# Side-chain swaps in a nanobody against a fungal protein

The target is a ribosomal protein/NADH dehydrogenase domain-containing protein from Agaricomycetes, possibly a single domain of it: MSSFAKALSPAVREIRILCCQTGHASAGARQFITTHYPTLKQHNPDLPILIRQAKGTPARIFARFERGQEKHIEVEGLSASDVGSKLAQLLNFS

The starting binder is a nanobody of 125 residues: EVQLVESGGGLVQAGGSLRLFCAASGFTFGFARMAWLRQAPGKRREWVAYIFIGRSPKYADSVRDRFTISRDNAKNTVSLQMNSLKPEDTAIYFCAAELEYDDPRDSFDVDTDHWGQGTQVTVSS

The two are predicted to dock like this:
Amino acid sequence: MSSFAKALSPAVREIRILCCQTGHASAGARQFITTHYPTLKQHNPDLPILIRQAKGTPARIFARFERGQEKHIEVEGLSASDVGSKLAQLLNFS
Amino acid sequence: EVQLVESGGGLVQAGGSLRLFCAASGFTFGFARMAWLRQAPGKRREWVAYIFIGRSPKYADSVRDRFTISRDNAKNTVSLQMNSLKPEDTAIYFCAAELEYDDPRDSFDVDTDHWGQGTQVTVSS
């Protein structure tokens, strides 16, 4: 699992994380956020990181990049470790 | 279902202290922004303090240096230590939560959909 303990590429302009408030299929995404949000924010203080929890929302993470490019990953049902790995791939982060 | 249950209110003399507690359930506590709001008779509801994981707590100017907000993620509780209480602190105090967190500025949305029934704090002279 990537540690996210360093600054992301400046090409990353926004991260948006959606998950269910209590649903089992979002448990990995919720655990990922709880574990890594403080570190992500510490190393990227000017990067908007938007977190939404709502009943019934499938777990997804969106990243907006420079020049208006947006990509997302489906993380429903994944472990916190797998969420981290998939996000690191999306962000070209080692 | 989101539930926020406050406790610890009461009557206290000016200069005294109280500690309020809020038990939270029905959502993921660790990345909800938690706050204490208050509403005095005839006044608008205002935020008093708020806290989010990974960020420093924030306080309204009127309570700066007298109140301390804390969270216990293991017990899903948020608390408010209130010291040096004044008669103008008399109000109903509400525990509140924001389940949609935007990289926030220096305010909490007092119109959030998630707040409890409140606990009365009365400070007598």

The site spans a helical stretch of the target (Arg30, Ile33, Thr34, Tyr37, Pro38, Lys41), strand residues (Cys19, Ile49 to Gln53) and loops (Gln21, Thr22, Leu47, Pro48). The nanobody meets it with its three binding loops, CDR1, CDR2 and CDR3.

All structures and outcomes here are computed rather than measured, so real binding may differ. Numbering is sequential along each chain, and residues belong to the binder unless marked as the target's. Each variant is compared with the working design, the best one so far.

## 1. Position 28, asparagine

Problem: In CDR1, Thr28 hydrogen-bonds to target Arg30 and the backbone of target Gln21, while its own backbone bonds to target Gln53. What does asparagine in place of Thr28 do?

Solution: The variant is expected to be a weaker binder and is set aside. It has no reliable modelled pose. Asparagine is also polar, but may hold its bonding groups at the wrong distance.

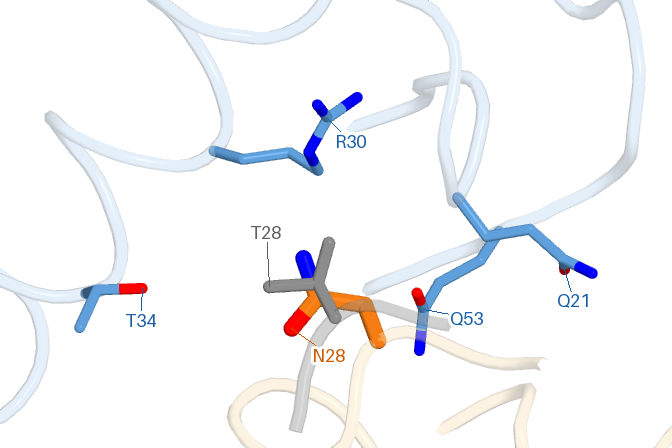
Asparagine (orange) in place of Thr28 (gray), with target Gln21, Arg30, Thr34 and Gln53 (blue). In every panel, a dashed line is a polar contact in that particular model; some don't hold up in repeat predictions, and the text doesn't count them.

## 2. Position 100, phenylalanine

Problem: Glu100 in CDR3 rests against target Arg52. How does phenylalanine in place of Glu100 fare?

Solution: Predicted binding is about the same, so glutamate stays. The ring lies against target Arg52 and also reaches target Ala54, a gain that may merely offset the loss of a negative charge beside arginine.

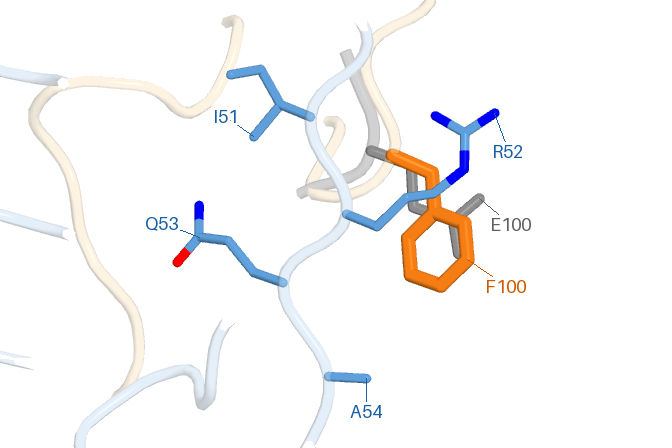
Phenylalanine in place of Glu100, with target Ile51 to Ala54.

## 3. Position 26, leucine

Problem: The backbone of Gly26 in CDR1 hydrogen-bonds to target Gln21. What follows from leucine in place of Gly26?

Solution: A weaker binder is expected, and glycine remains. The nanobody cannot be placed with confidence, perhaps because a bulky side chain disturbs the loop's approach to the target.

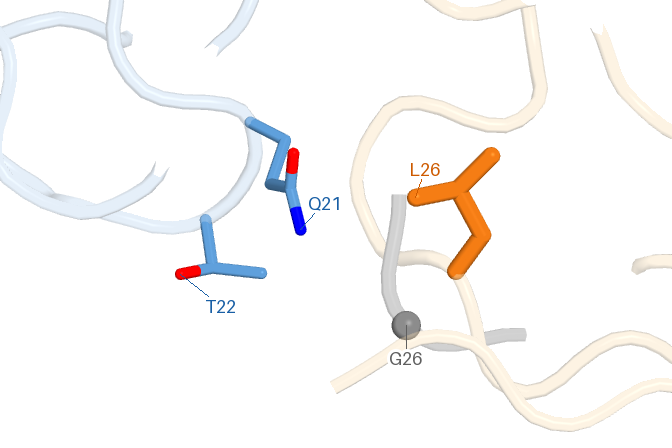
Leucine in place of Gly26, with target Gln21 and Thr22.

## 4. Position 27, serine

Problem: Phe27 in CDR1 leans on target Gln21. What happens with serine in place of Phe27?

Solution: This swap is expected to give a weaker binder and is dropped. No dependable complex emerges. Small, polar serine probably cannot replace the ring's packing, which may also support the loop's shape.

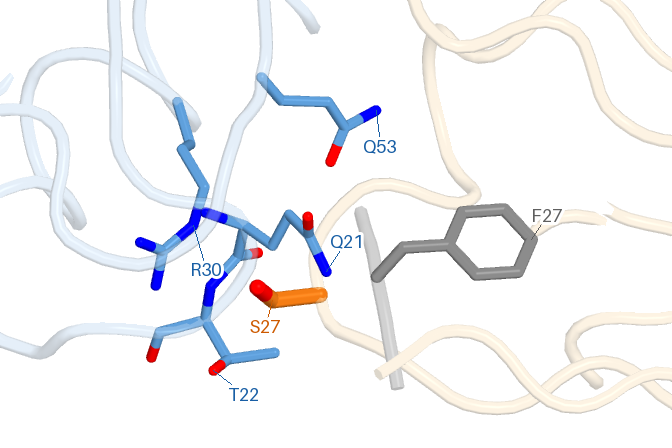
Serine in place of Phe27, laid onto the earlier design's pose, with target Gln21, Thr22, Arg30 and Gln53.

## 5. Position 28, isoleucine

Problem: Thr28 bonds to target Gln21, Arg30 and Gln53. How does isoleucine in place of Thr28 compare?

Solution: It is expected to be a weaker binder, so threonine stays. The pose is uncertain. Isoleucine keeps threonine's branching and asparagine keeps polarity, yet neither suffices, which suggests that the precisely placed hydroxyl matters.

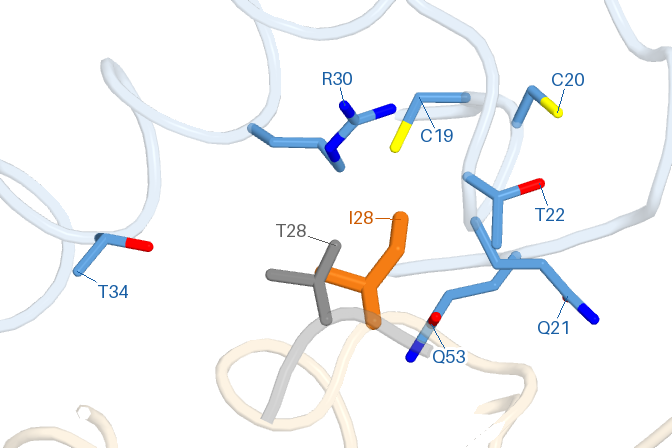
Isoleucine in place of Thr28, with target residues including Gln21, Arg30 and Gln53.

## 6. Position 101, isoleucine

Problem: Tyr101 in CDR3 touches target Ile51 and pairs with it backbone to backbone, and its backbone also bonds to target Arg52. What does isoleucine in place of Tyr101 change?

Solution: The variant is expected to be a comparable binder and is not adopted. Those contacts all persist, although Gly26 loses its bond to target Gln21. Backbone bonds need no aromatic ring, which may explain the tolerance.

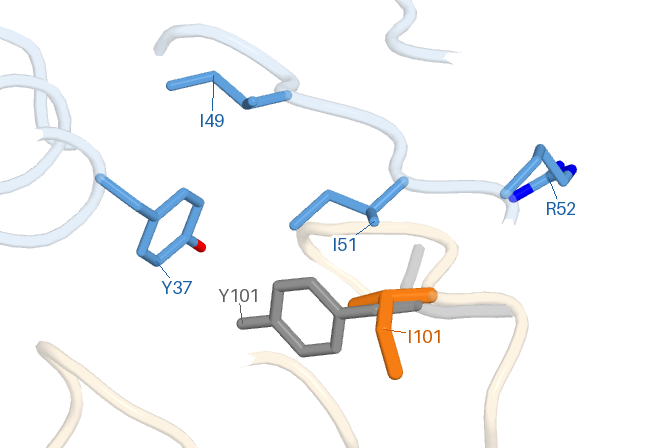
Isoleucine in place of Tyr101, with target Tyr37, Ile49, Ile51 and Arg52.

## 7. Position 26, proline

Problem: Gly26 meets target Gln21 through its backbone. What is the effect of proline in place of Gly26?

Solution: The prediction is a weaker binder, leaving the working design unchanged. There is no trustworthy pose to inspect, but proline restricts the backbone and removes its amide hydrogen, either of which could upset this loop.

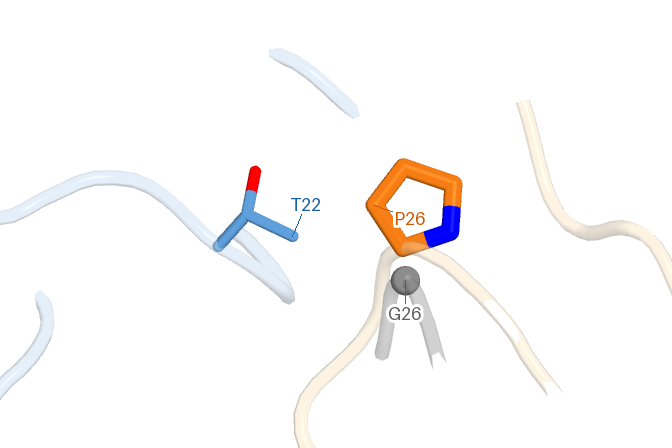
Proline in place of Gly26, with target Thr22.

## 8. Position 101, tryptophan

Problem: Tyr101 lies along target Ile51 and Arg52. What comes of tryptophan in place of Tyr101?

Solution: Little change in binding is expected, and the swap is not kept. Tryptophan retains the pairing with target Ile51 and reaches target Tyr37, while Glu100 gains a bond to the backbone of target Gln53. Losses may cancel these gains: position 101 gives up its bond to target Arg52, and CDR1 sheds some contacts with target Gln21 and Gln53.

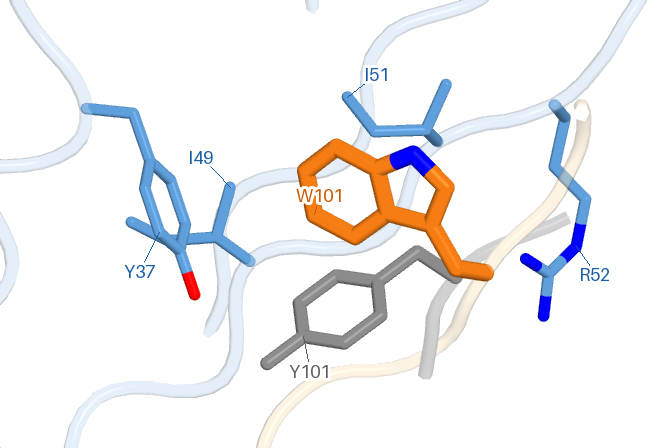
Tryptophan in place of Tyr101, with target Tyr37, Ile49, Ile51 and Arg52.

## 9. Position 31, tryptophan

Problem: Phe31 in CDR1 nestles among target Cys19, Arg30, Ile33, Ile51 and Gln53. How does tryptophan in place of Phe31 fare?

Solution: This is expected to be a weaker binder and is discarded. No convincing bound arrangement is found. The double ring is probably too large for the pocket between helix and strands.

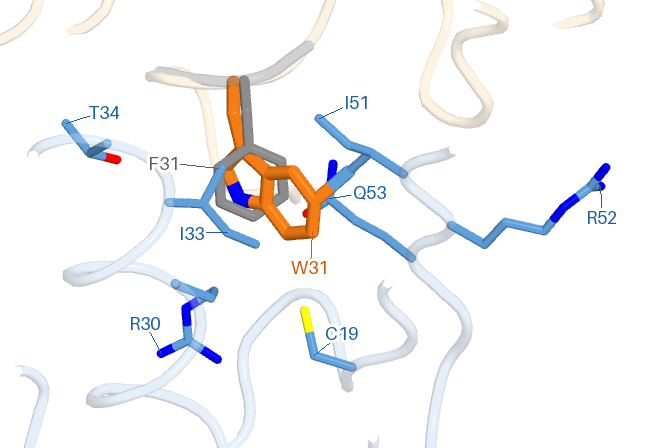
Tryptophan in place of Phe31, with target residues including Cys19, Arg30, Ile33, Ile51 and Gln53.

## 10. Position 103, methionine

Problem: Asp103 in CDR3 forms a salt bridge with target Lys41 and touches target Pro48. What does methionine in place of Asp103 do?

Solution: Expected binding is weaker, so aspartate is retained. The variant's placement is unreliable, but neutral methionine cannot form the salt bridge, and that is the likely cost.

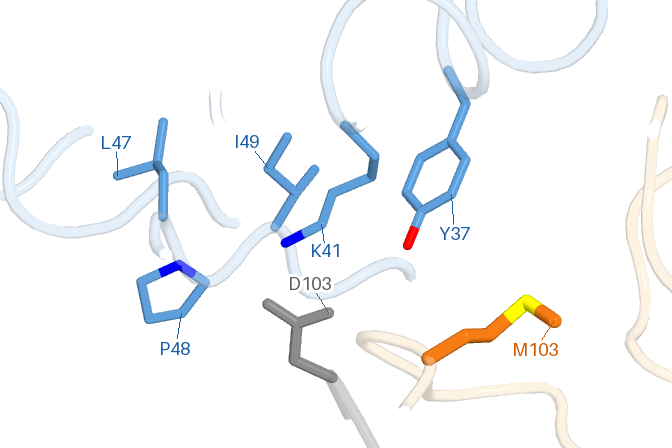
Methionine in place of Asp103, with target Tyr37, Lys41 and Leu47 to Ile49.

## 11. Position 27, aspartate

Problem: Phe27 sits against target Gln21. What happens with aspartate in place of Phe27?

Solution: A weaker binder is expected, and phenylalanine stays. As with serine, the pose is unresolved. Together the swaps suggest that this position needs bulk or hydrophobic surface.

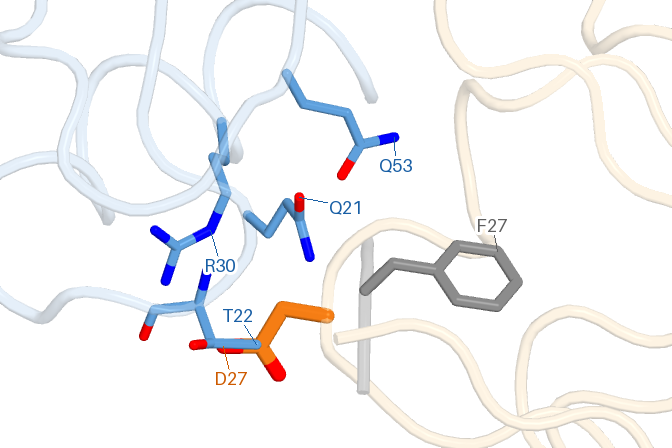
Aspartate in place of Phe27, laid onto the earlier design's pose, with target Gln21, Thr22, Arg30 and Gln53.

## 12. Position 30, serine

Problem: Gly30 in CDR1 only grazes target Thr34. What follows from serine in place of Gly30?

Solution: The variant is expected to be a much stronger binder and becomes the working design. Serine rests against target Thr34 and hydrogen-bonds to it, probably giving the loop a new hold on the helix. Meanwhile, the salt bridge to target Arg52 passes from Asp102 to Glu100.

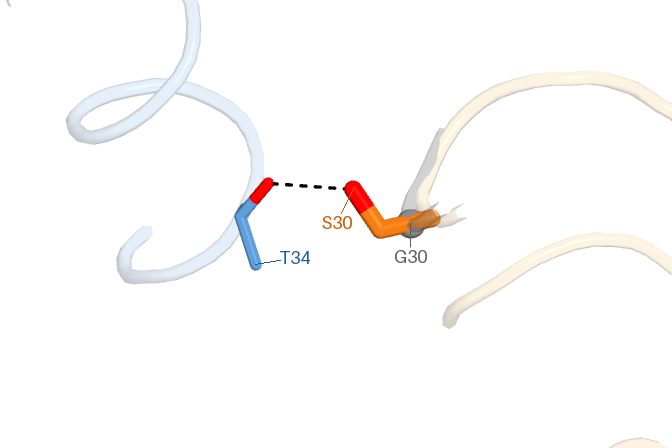
Serine in place of Gly30, with target Thr34.

## 13. Position 101, valine

Problem: With Ser30 present, Tyr101 engages target Ile51 only through backbone pairing. How does valine in place of Tyr101 compare?

Solution: A far stronger binder is expected, and valine is carried forward. The pairing persists, and the salt bridge to target Arg52 returns from Glu100 to Asp102. These contacts do not explain so large a gain. Valine favors a strand-like backbone, but so does isoleucine, which made little difference; valine's smaller size or the presence of Ser30 may matter.

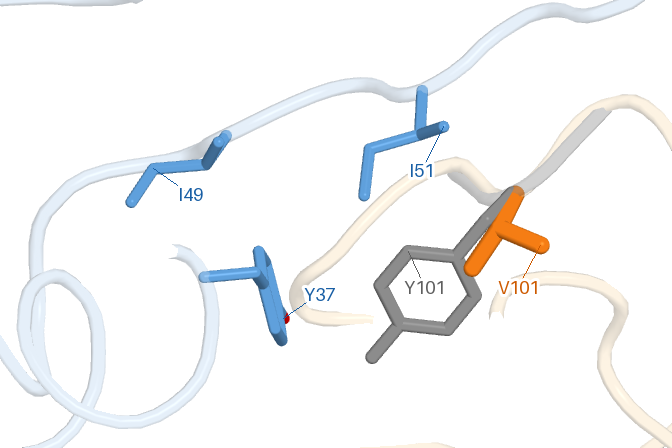
Valine in place of Tyr101, with target Tyr37, Ile49 and Ile51.

## 14. Position 104, threonine

Problem: Pro104 in CDR3 lies against target Pro48. What is the effect of threonine in place of Pro104?

Solution: This swap is expected to make a stronger binder and joins the working design. Threonine still touches target Pro48, while neighboring Asp103 gains backbone pairing with target Ile49 and contact with target Tyr37. Removing proline may free the loop to follow the target's strand further. That apparently outweighs losing Asp102's salt bridge to target Arg52 and Asp103's packing against target Lys41.

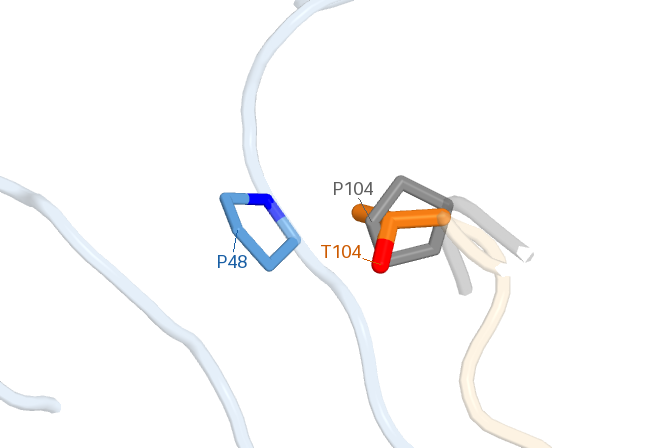
Threonine in place of Pro104, with target Pro48.

## 15. Position 32, leucine

Problem: Ala32 in CDR1 makes glancing contact with target Gln53. What does leucine in place of Ala32 bring?

Solution: The result is expected to be a much weaker binder, so alanine remains. Leucine adds no real contact. Gly26 and Thr28 lose their backbone bonds to target Gln21 and Gln53, respectively, and Ser30 no longer presses on target Thr34. The extra bulk seems to displace CDR1.

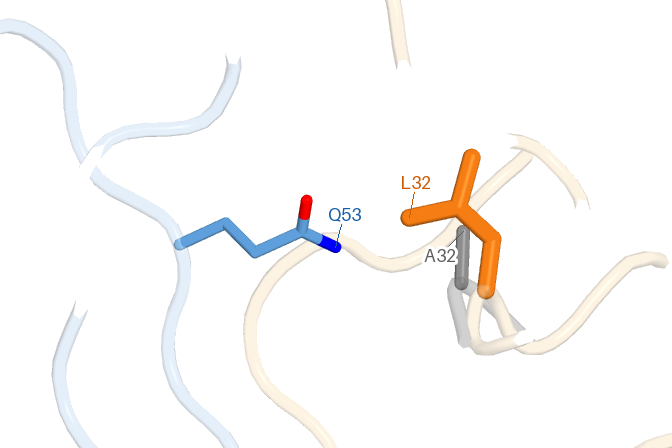
Leucine in place of Ala32, with target Gln53.

## 16. Position 31, isoleucine

Problem: Phe31 occupies the pocket lined by target Cys19, Arg30, Ile33, Ile51 and Gln53. What happens with isoleucine in place of Phe31?

Solution: A stronger binder is expected, and the swap is kept. Isoleucine touches all of these except target Cys19. Phe52 gains contact with target Ile51, while Ser30 and Ile53 lose packing against target Thr34 and Tyr37, respectively. Taken with the tryptophan result, this suggests that a compact hydrophobic side chain fits the pocket better.

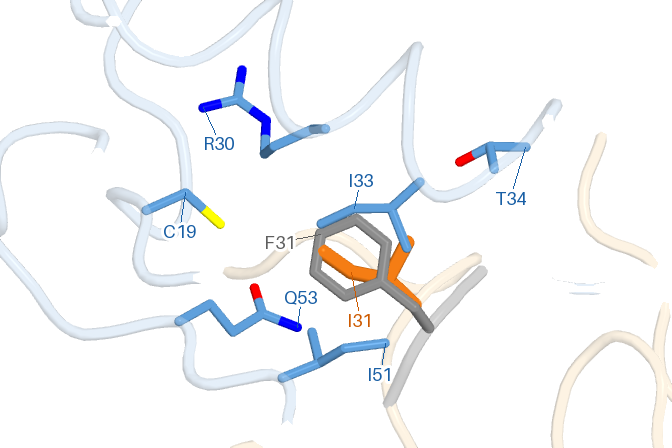
Isoleucine in place of Phe31, with target Cys19, Arg30, Ile33, Thr34, Ile51 and Gln53.

## 17. Position 55, leucine

Problem: Arg55 in CDR2 hydrogen-bonds to target Tyr37 and lies against both that ring and target Lys41, another positive residue. How does leucine in place of Arg55 fare?

Solution: It is expected to be a similar binder, so arginine stays. Leucine still touches target Lys41, without the repulsion. That relief may be balanced by losing its contacts with target Tyr37 and Asp103's backbone pairing with target Ile49.

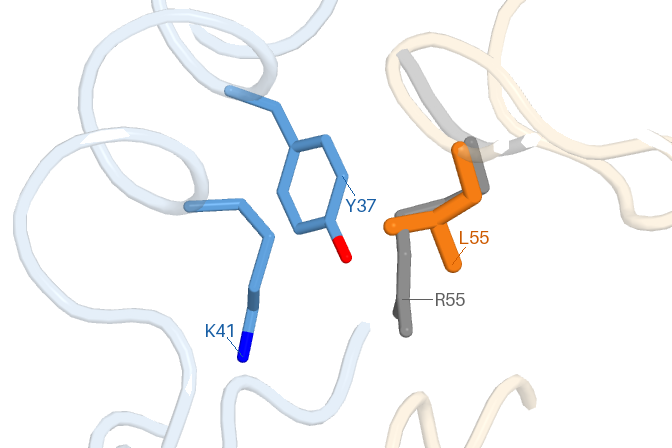
Leucine in place of Arg55, with target Tyr37 and Lys41.

## 18. Position 26, alanine

Problem: Gly26 still bonds through its backbone to target Gln21. What does alanine in place of Gly26 do?

Solution: Predicted binding is essentially unchanged, and glycine is retained. The bond survives, though Ile53 loses touch with target Pro38. In this working design, at least, a methyl group seems small enough to leave the backbone undisturbed.

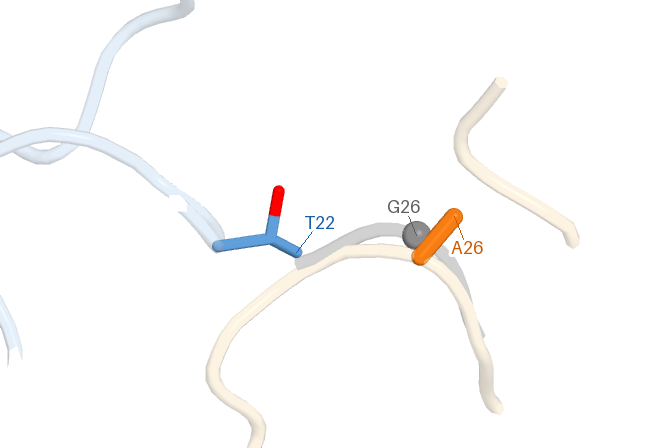
Alanine in place of Gly26, with target Thr22.

## 19. Position 55, glycine

Problem: Arg55 contacts target Tyr37 and the like-charged target Lys41. What comes of glycine in place of Arg55?

Solution: The variant is expected to be a weaker binder and is set aside. Glycine makes no consistent contact. Phe52 loses target Tyr37 and Ile51, and Ile53 trades target Thr34 for target Tyr37. Since leucine is tolerated, side-chain bulk probably matters more here than charge.

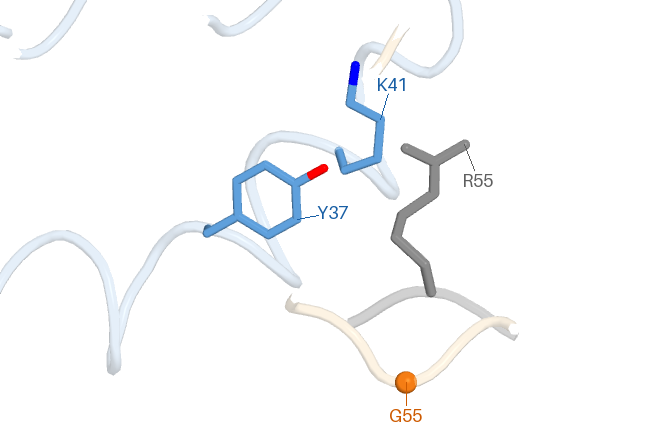
Glycine in place of Arg55, with target Tyr37 and Lys41.

## What does this target want from a binder?

The best design comes from variant 16 and carries Ser30, Ile31, Val101 and Thr104. It has a confidently modelled interface and is expected to be a much stronger binder than the start.

Its sequence is: EVQLVESGGGLVQAGGSLRLFCAASGFTFSIARMAWLRQAPGKRREWVAYIFIGRSPKYADSVRDRFTISRDNAKNTVSLQMNSLKPEDTAIYFCAAELEVDDTRDSFDVDTDHWGQGTQVTVSS

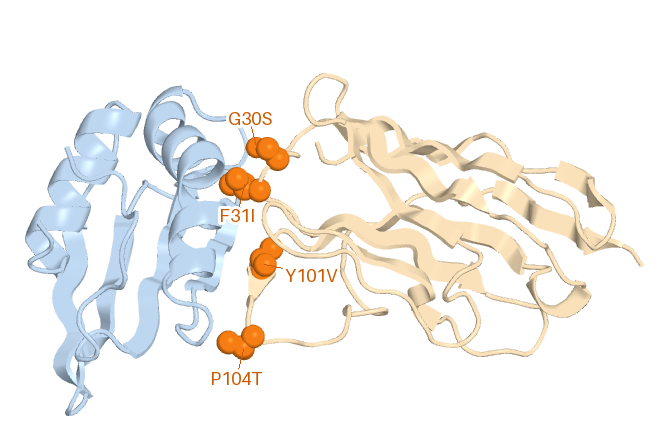
The final complex, with the target pale blue, the binder pale orange and the side chains that differ from the start as orange spheres.

In CDR1, the predictions favor small hydroxyl-bearing side chains at 28 and 30: threonine for target Gln21 and Arg30, and serine for target Thr34. They also favor phenylalanine at 27, compact hydrophobic isoleucine at 31 for the pocket, and small residues at 26 and 32.

In CDR3, they favor a backbone that runs along the target's strand, with Leu99, Val101 and Asp103 paired to target Gln53, Ile51 and Ile49. Aspartate at 103 also complements target Lys41, and threonine is preferred to proline at 104. In CDR2, Phe52, Ile53 and a substantial side chain at 55, either arginine or leucine, cover the helical surface from target Thr34 to Lys41.

The predictions disfavor leucine or proline at 26, small polar residues at 27, loss of the hydroxyl at 28, tryptophan at 31, added bulk at 32, glycine at 55 and neutral methionine at 103.